The surface covered by this nanobody lay mostly along the strands of a small protein, the UPF0235 protein KDB31_10990 from Acidimicrobiales. It mixed small hydrophobic side chains with exposed charges.

Target sequence: MSEAVWAQQTDRGWVLRIRVQPSAGRSKVVGEHGGALKVRVAAPANEGKANAELVRFLAKTLGVSRGSVELVSGERSRDKAVAVQCDADAIQGLASDLRGR

Starting nanobody: QVQLVESGGGLVQAGGSLRLSCAASGSTFSSYSMGWYRQAPGKERELVAAIMSIADITYYADSVKGRFTISRDNAKNTVYLQMNSLKPEDTAVYYCAARRSSTSEPYWGQGTQVTVSS

This is the structural model for those sequences.
Amino acid sequence: MSEAVWAQQTDRGWVLRIRVQPSAGRSKVVGEHGGALKVRVAAPANEGKANAELVRFLAKTLGVSRGSVELVSGERSRDKAVAVQCDADAIQGLASDLRGR
Amino acid sequence: QVQLVESGGGLVQAGGSLRLSCAASGSTFSSYSMGWYRQAPGKERELVAAIMSIADITYYADSVKGRFTISRDNAKNTVYLQMNSLKPEDTAVYYCAARRSSTSEPYWGQGTQVTVSS
């Protein structure tokens, strides 16, 4: 099993390092870069709309409720930290999908 | 409304320790995500540590991981920052912040000075 460099496990959950790309298309995980998970976010370059879409998309992708995902830092930056209460299996599954094709 | 009062700053020699406290007054402390930020002269304010309203998940900036510990006591409406192995680079004004959500403006304390001398 490989460790996801973009995900730090804590005693109570996870903190993810995210690099956001605004997009007119749909939201998707696009890869790993520079120790971050690159996420294309289907929202205008409006800080509030992009942040809300990121939270919604990560919750859906990791299979948890919206209340289990919260932005920690980077409200006005494309480089963000996001707290998530989820199982390690969800993180490992996403990391495996990105690396295993 | 939430009011935040920091305490515990001061002058300390490199390698030493300080414990900062942030007492919150007002409503529902436990529903807020709490953070410690710092700002050195000529630099932007940066997040140092946070304890999130979801499950008390903690976050640390890379520069302080393993040296600083954030915790909260909901019965006392207080968040703490234990700072060990202090370096001159940690010199800054430290601010407590409280936020209901990632889209809300934070409430800020007035700050407490930490000075680390060699």
């Amino acid at each position: 099993m490989s460790e996801a460099v973009w995900a730090q496990q804590t005693d109570r959950g996870w903190v993810l390092r995210i690099r956001v790309q605004p997009s007119a298309g749909r939201s998707k995980v696009v890869g790993e870069h520079g120790g971050a998970l690159k996420v294309r976010v289907a929202a205008p370059a409006n800080e509030g709309k992009a942040n809300a879409e990121l939270v919604r998309f990560l919750a859906k992708t990791l299979g948890v409720s919206r209340g289990s995902v919260e932005l920690v830092s980077g409200e006005r930056s494309r480089d963000k930290a996001v707290a998530v209460q989820c199982d390690a299996d969800a993180i490992q599954g996403l990391a495996s999908d990105l690396r295993g094709r | 409304q939430v009011q935040l009062v920091e305490s515990g700053g001061g002058l300390v020699q490199a390698g030493g320790s300080l414990r900062l406290s942030c007492a919150a007054s007002g409503s529902t402390f436990s529903s807020y995500s709490m953070g410690w930020y710092r700002q050195a002269p000529g630099k932007e304010r940066e997040l140092v540590a946070a304890i999130m309203s979801i499950a008390d998940i903690t976050y640390y900036a890379d520069s302080v991981k393993g040296r600083f510990t954030i915790s909260r006591d909901n019965a006392k409406n207080t968040v703490y920052l234990q700072m060990n192995s202090l370096k001159p680079e940690d010199t800054a004004v430290y601010y407590c912040a409280a936020r209901r959500s990632s889209t809300s403006e934070p409430y800020w304390g007035q700050g407490t000075q930490v000075t680390v001398s060699s």

We will number sequentially along each chain, without an antibody scheme. The binder's CDR2 loop made most of the initial contacts, with help from CDR1, CDR3 and the framework. Every structure and every shift in binding was computed, not measured. Each variant was built on the best design so far, the working design, and compared with it.

## S33Y+M52G

The complex with the S33Y+M52G variant was predicted to be far weaker than the starting one. Binder S33, in CDR1, had hydrogen-bonded to target E70, and binder M52, in CDR2, had rested against target E70 and V72. No reliable pose emerged, so crowding by tyrosine and a gap left by glycine remained only possibilities.

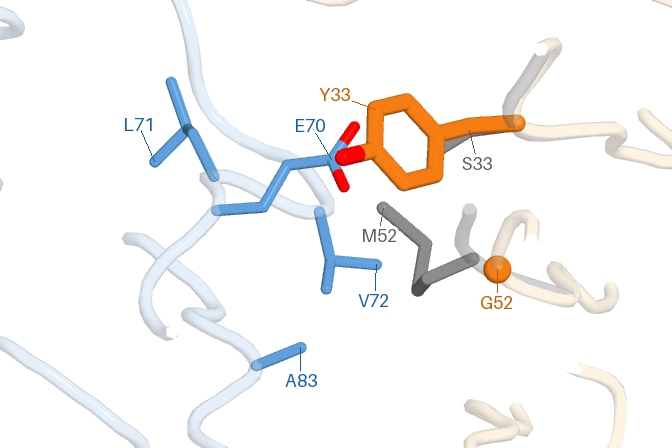
S33Y+M52G is laid onto the earlier pose, with old side chains gray, new ones orange, and target E70, L71, V72 and A83 blue. These views use one predicted model apiece and draw its polar contacts as dashes; the discussion ignores those that don't recur across predictions.

## M52W+A55Y

The modelled interaction of M52W+A55Y lost much of the working design's strength. Binder A55, in CDR2, had touched target Q85. Two large rings may have been hard to accommodate in one loop, but the model could not place this binder with confidence.

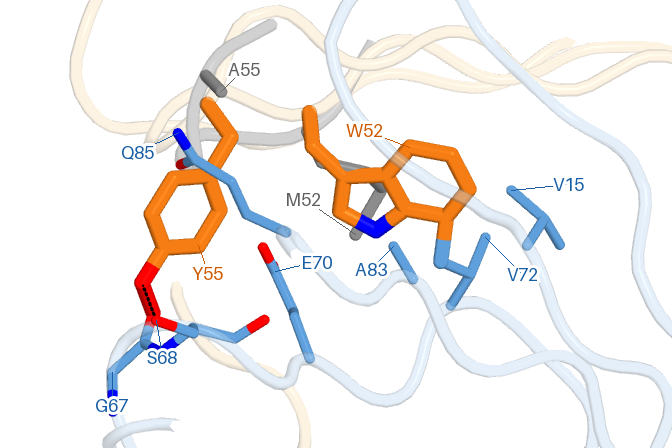
M52W+A55Y is shown near target E70, V72 and Q85.

## S33E+D56G

Relative to the working design, S33E+D56G was predicted to bind far worse, with no dependable pose. Glutamate put a negative charge where serine had bonded to target E70, plausibly causing repulsion. Glycine removed the CDR2 side chain that had lain against target R12.

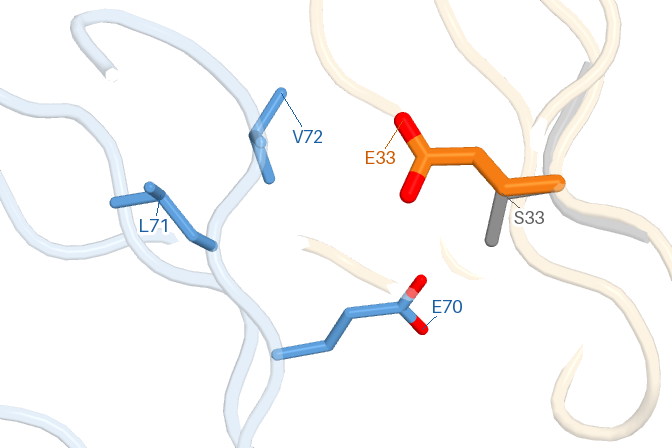
S33E is overlaid on the earlier pose beside target E70, L71 and V72.

## S33L+R99T

Between the working design and S33L+R99T, the prediction strongly favored the working design. Leucine's side chain cannot hydrogen-bond to target E70, and threonine cannot replace the salt bridge from binder R99, in CDR3, to target E75. Either loss might explain why no convincing pose appeared.

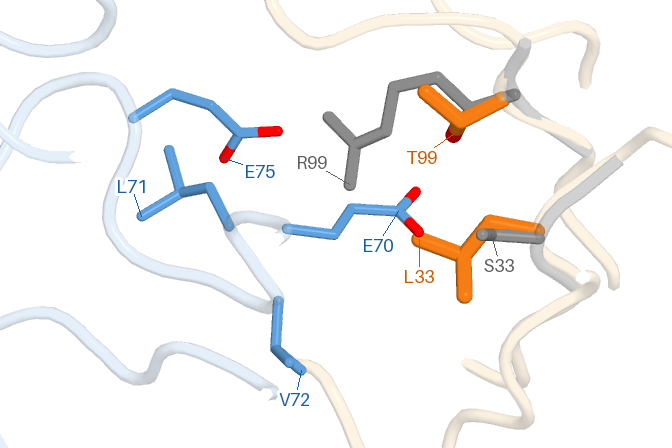
S33L+R99T is overlaid on the earlier pose near target E70 and E75.

## S31T+S53P

The binder bearing S31T+S53P was expected to engage the target far less tightly, and its placement was uncertain. Binder S31, in CDR1, had made no lasting contact, whereas S53 had hydrogen-bonded to target E70. Proline has no hydrogen-bond donor and might also have distorted CDR2.

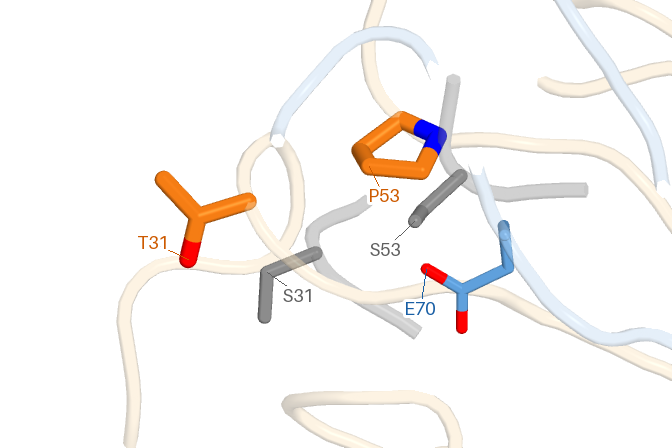
S31T+S53P is shown with target E70.

## A55E+D56S

The A55E+D56S complex was computed to be much weaker than the working design's. These binder positions had touched target Q85 and R12, respectively. Together the changes moved a negative charge one step along CDR2, but without a trustworthy pose, the contacts could not explain the loss.

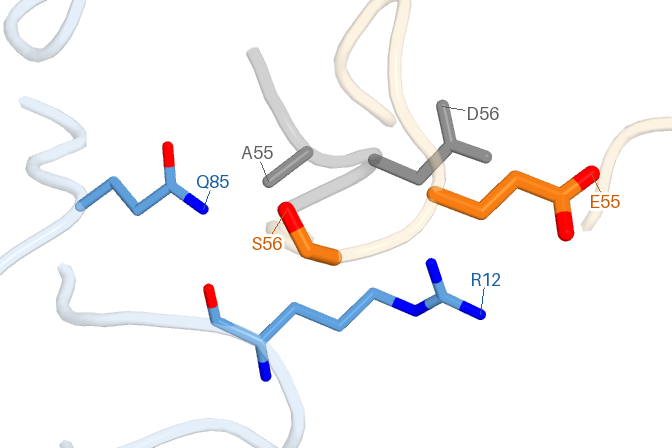
A55E+D56S is overlaid on the earlier pose beside target R12 and Q85.

## D56I+S102T

The predicted interaction of D56I+S102T weakened sharply. Isoleucine removed a negative charge beside target R12, while threonine added a methyl group where binder S102, in CDR3, had met target L71. The lost charge may have mattered, though the pose was too uncertain to tell.

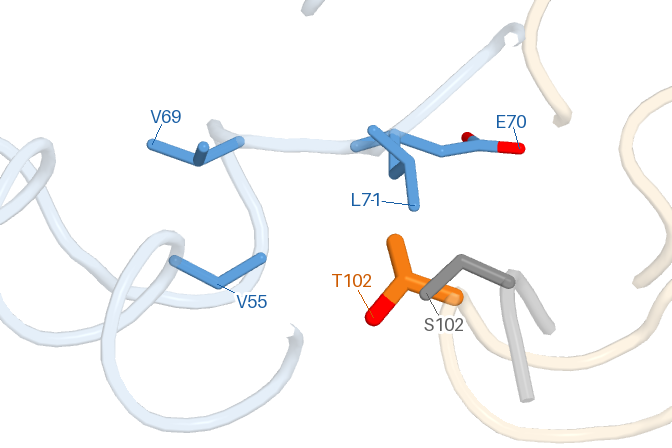
S102T is shown near target V55, V69, E70 and L71.

## A55N+S102Y

Relative to the working design, A55N+S102Y was predicted to bind far better. Where alanine had touched only target Q85, binder N55 added hydrogen bonds with target R12, involving both backbone and side chain. Binder Y102 kept the contact with target L71 and reached N51 and V55 on a target helix.

Both made chemical sense: an amide can donate and accept hydrogen bonds, and an aromatic ring can cover exposed hydrophobic side chains. Their shares of the gain were unknown, and both entered the working design.

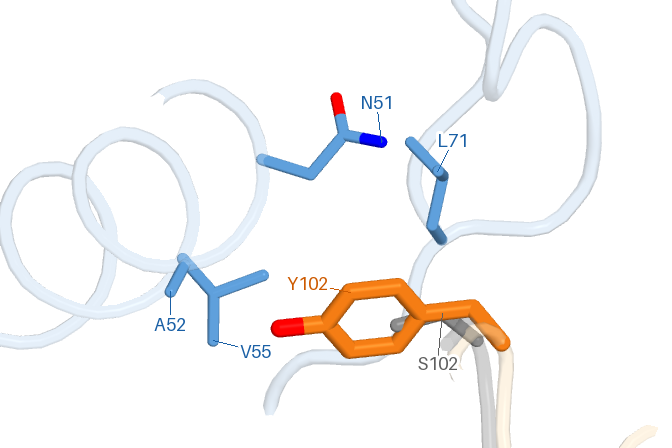
S102Y is shown against target N51, A52, V55 and L71.

## N55Y+R99K

Between the working design and N55Y+R99K, the working design was by far the better predicted binder. Binder K99 preserved the salt bridge to target E75. Binder Y55, however, touched only target Q85 and lost every hydrogen bond to R12, making it the likelier cause.

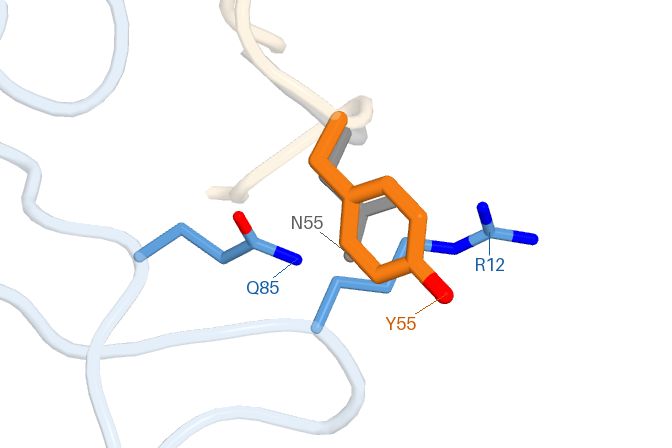
N55Y is shown with target R12 and Q85.

## S33N+P106Y

The binder bearing S33N+P106Y was expected to engage the target more tightly than the working design. Binder N33 kept the hydrogen bond to target E70 and also nestled against it, suggesting that a small amide suited this carboxylate. In CDR3, where proline had made no steady contact, Y106 grazed target V72 and E75.

Elsewhere, binder R99 gained a hydrogen bond to the backbone of target L71, and binder Y102 met target E70. Binder S53 lost its bond to E70, and N55 some packing against target R12. Both changes were carried forward.

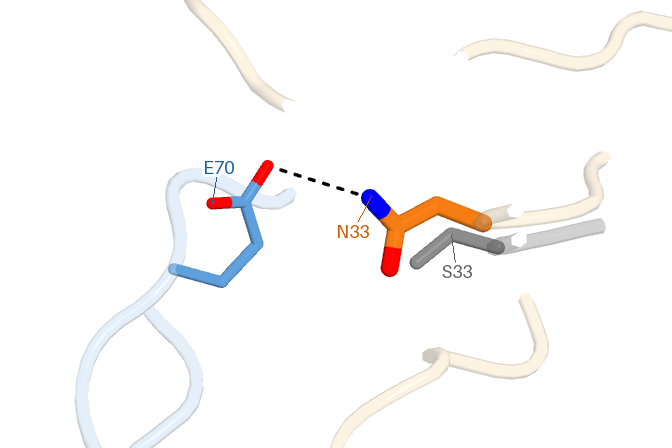
S33N is shown beside target E70.

## I54F+Y59S

The I54F+Y59S complex was predicted to be far weaker and had no reliable pose. In CDR2, I54 had sat against target V69 and A83, while Y59 had covered target V15, V72 and A81. Phenylalanine may have crowded the first patch, and serine was probably too small for the second.

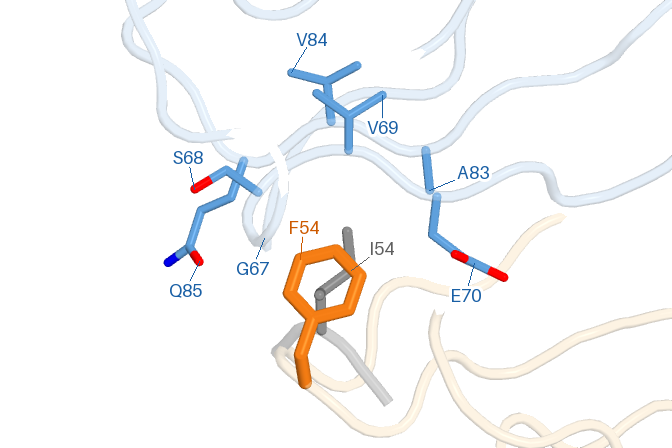
I54F is overlaid on the earlier pose near target V69, E70 and A83.

## R99M+S101F

The modelled interaction of R99M+S101F lost a great deal of strength. Methionine could reproduce neither arginine's salt bridge to target E75 nor its bond to the backbone of target L71. Phenylalanine added bulk where binder S101, in CDR3, had only brushed target E70. Either may have contributed, as the pose remained unsettled.

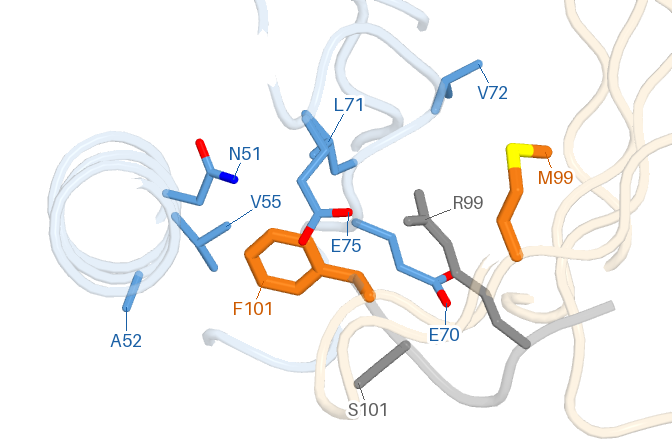
R99M+S101F is shown near target E70, L71 and E75.

## I54Q+S101R+Y102I

Relative to the working design, I54Q+S101R+Y102I was predicted to bind far worse. Binder R101 did form a salt bridge with target E70 and a bond to the backbone of target R66. But binder Q54 traded target V69 and A83 for E70, and binder I102 kept only target A52 and V55, losing N51, E70 and L71.

Binder S53 regained hydrogen bonding to E70, while N33 and N55 each lost a bond. The new polar contacts apparently could not repay the lost hydrophobic packing.

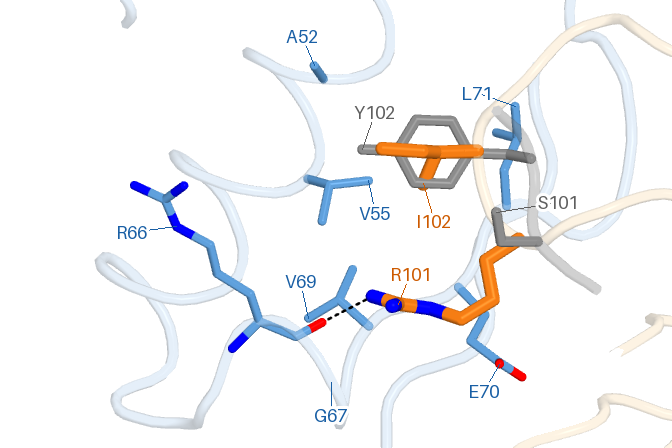
S101R+Y102I is shown near target V55, R66, E70 and L71.

## N55F+D56E+Y59S

Between the working design and N55F+D56E+Y59S, the calculation heavily favored the working design, finding no credible pose for the variant. Phenylalanine lacked the amide that had suited target R12, and serine lacked the ring that had covered target V15, V72 and A81. Glutamate kept the charge of binder D56, which had only skimmed R12, so it seemed the mildest change.

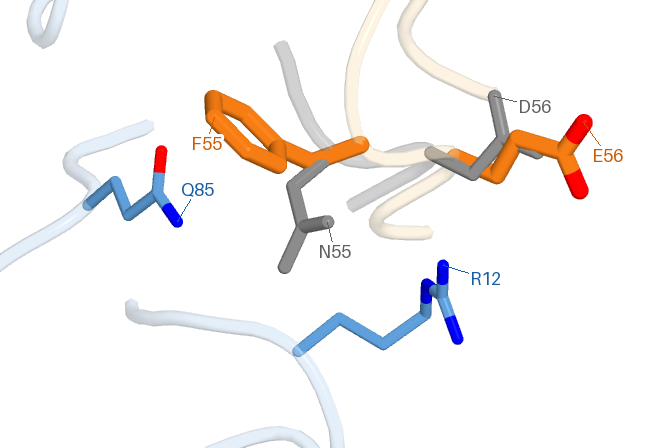
N55F+D56E is overlaid on the earlier pose beside target R12 and Q85.

## S53K+T58A+R100P

The binder bearing S53K+T58A+R100P was expected to engage the target more tightly than the working design. Binder K53 just reached target E70, where serine no longer had a steady contact. Position 58, in CDR2, still grazed target T10 and V15, and position 100, in CDR3, still had no lasting partner.

Binder I54 gained contact with target V84, while binder R99 lost its bond to target L71. These small shifts did not explain the gain, though charge attraction or a stiffer CDR3 may have helped. All three changes were kept.

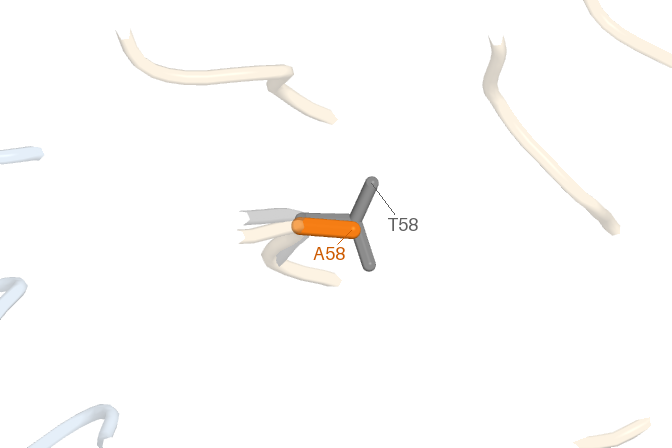
T58A is shown, with no target residue close enough to draw.

## N55G+S101K

The N55G+S101K complex was computed to be much weaker than the working design's. Binder K101 made a salt bridge with target E70, and binder Y102 gained contacts with the target helix. Binder G55, however, kept only a backbone hydrogen bond to target R12, while N33, I57 and Y59 each lost some packing. Removing the amide probably cost more than the salt bridge supplied.

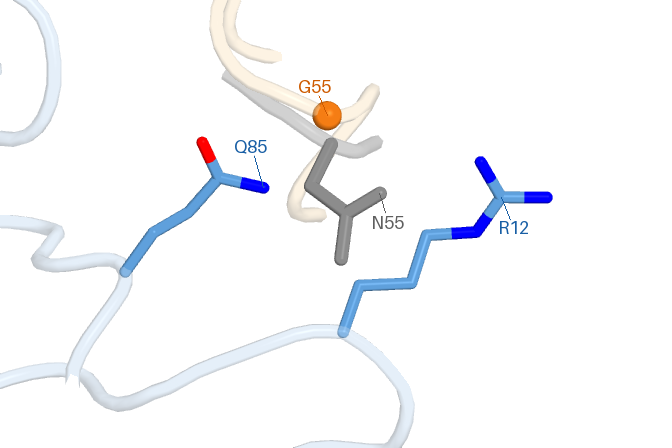
N55G is shown with target R12 and Q85.

## What the predictions favored

The best design carried S33N+S53K+A55N+T58A+R100P+S102Y+P106Y. It had a confidently modelled interface and was predicted to bind far better than the start.

Final nanobody: QVQLVESGGGLVQAGGSLRLSCAASGSTFSSYNMGWYRQAPGKERELVAAIMKINDIAYYADSVKGRFTISRDNAKNTVYLQMNSLKPEDTAVYYCAARPSYTSEYYWGQGTQVTVSS

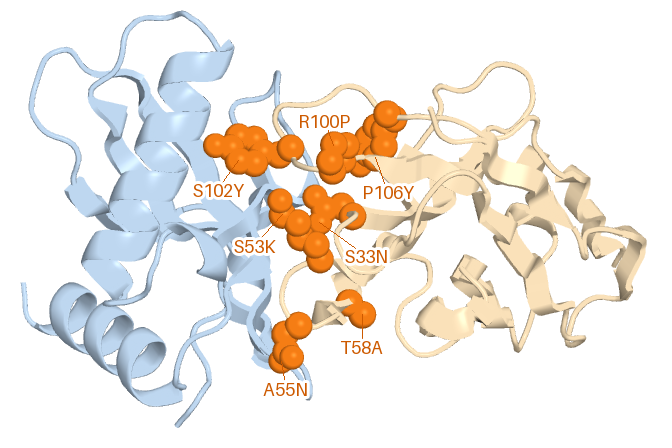
The whole final complex shows the target in pale blue, the binder in pale orange and the changed side chains as orange spheres.

The predictions favored hydrophobic cover for the target's strands, supplied by binder M52, I54, I57 and Y59 over target V15, V69, V72, A81, A83 and V84. They also favored an aromatic ring at binder 102, spanning target V55 and L71. The target's charges were best met by asparagine at binder 33 for E70, asparagine at 55 for R12, and arginine at 99 for E75.

Since changes always came in groups, the warnings are tentative. The predictions argued against bulky, greasy or acidic residues at binder 33, rings or glycine at 55, and replacing D56. They also discouraged giving up the charge at 99 or shrinking Y59 or Y102. Even a new salt bridge from binder 101 to target E70 did not rescue variants that gave up established contacts.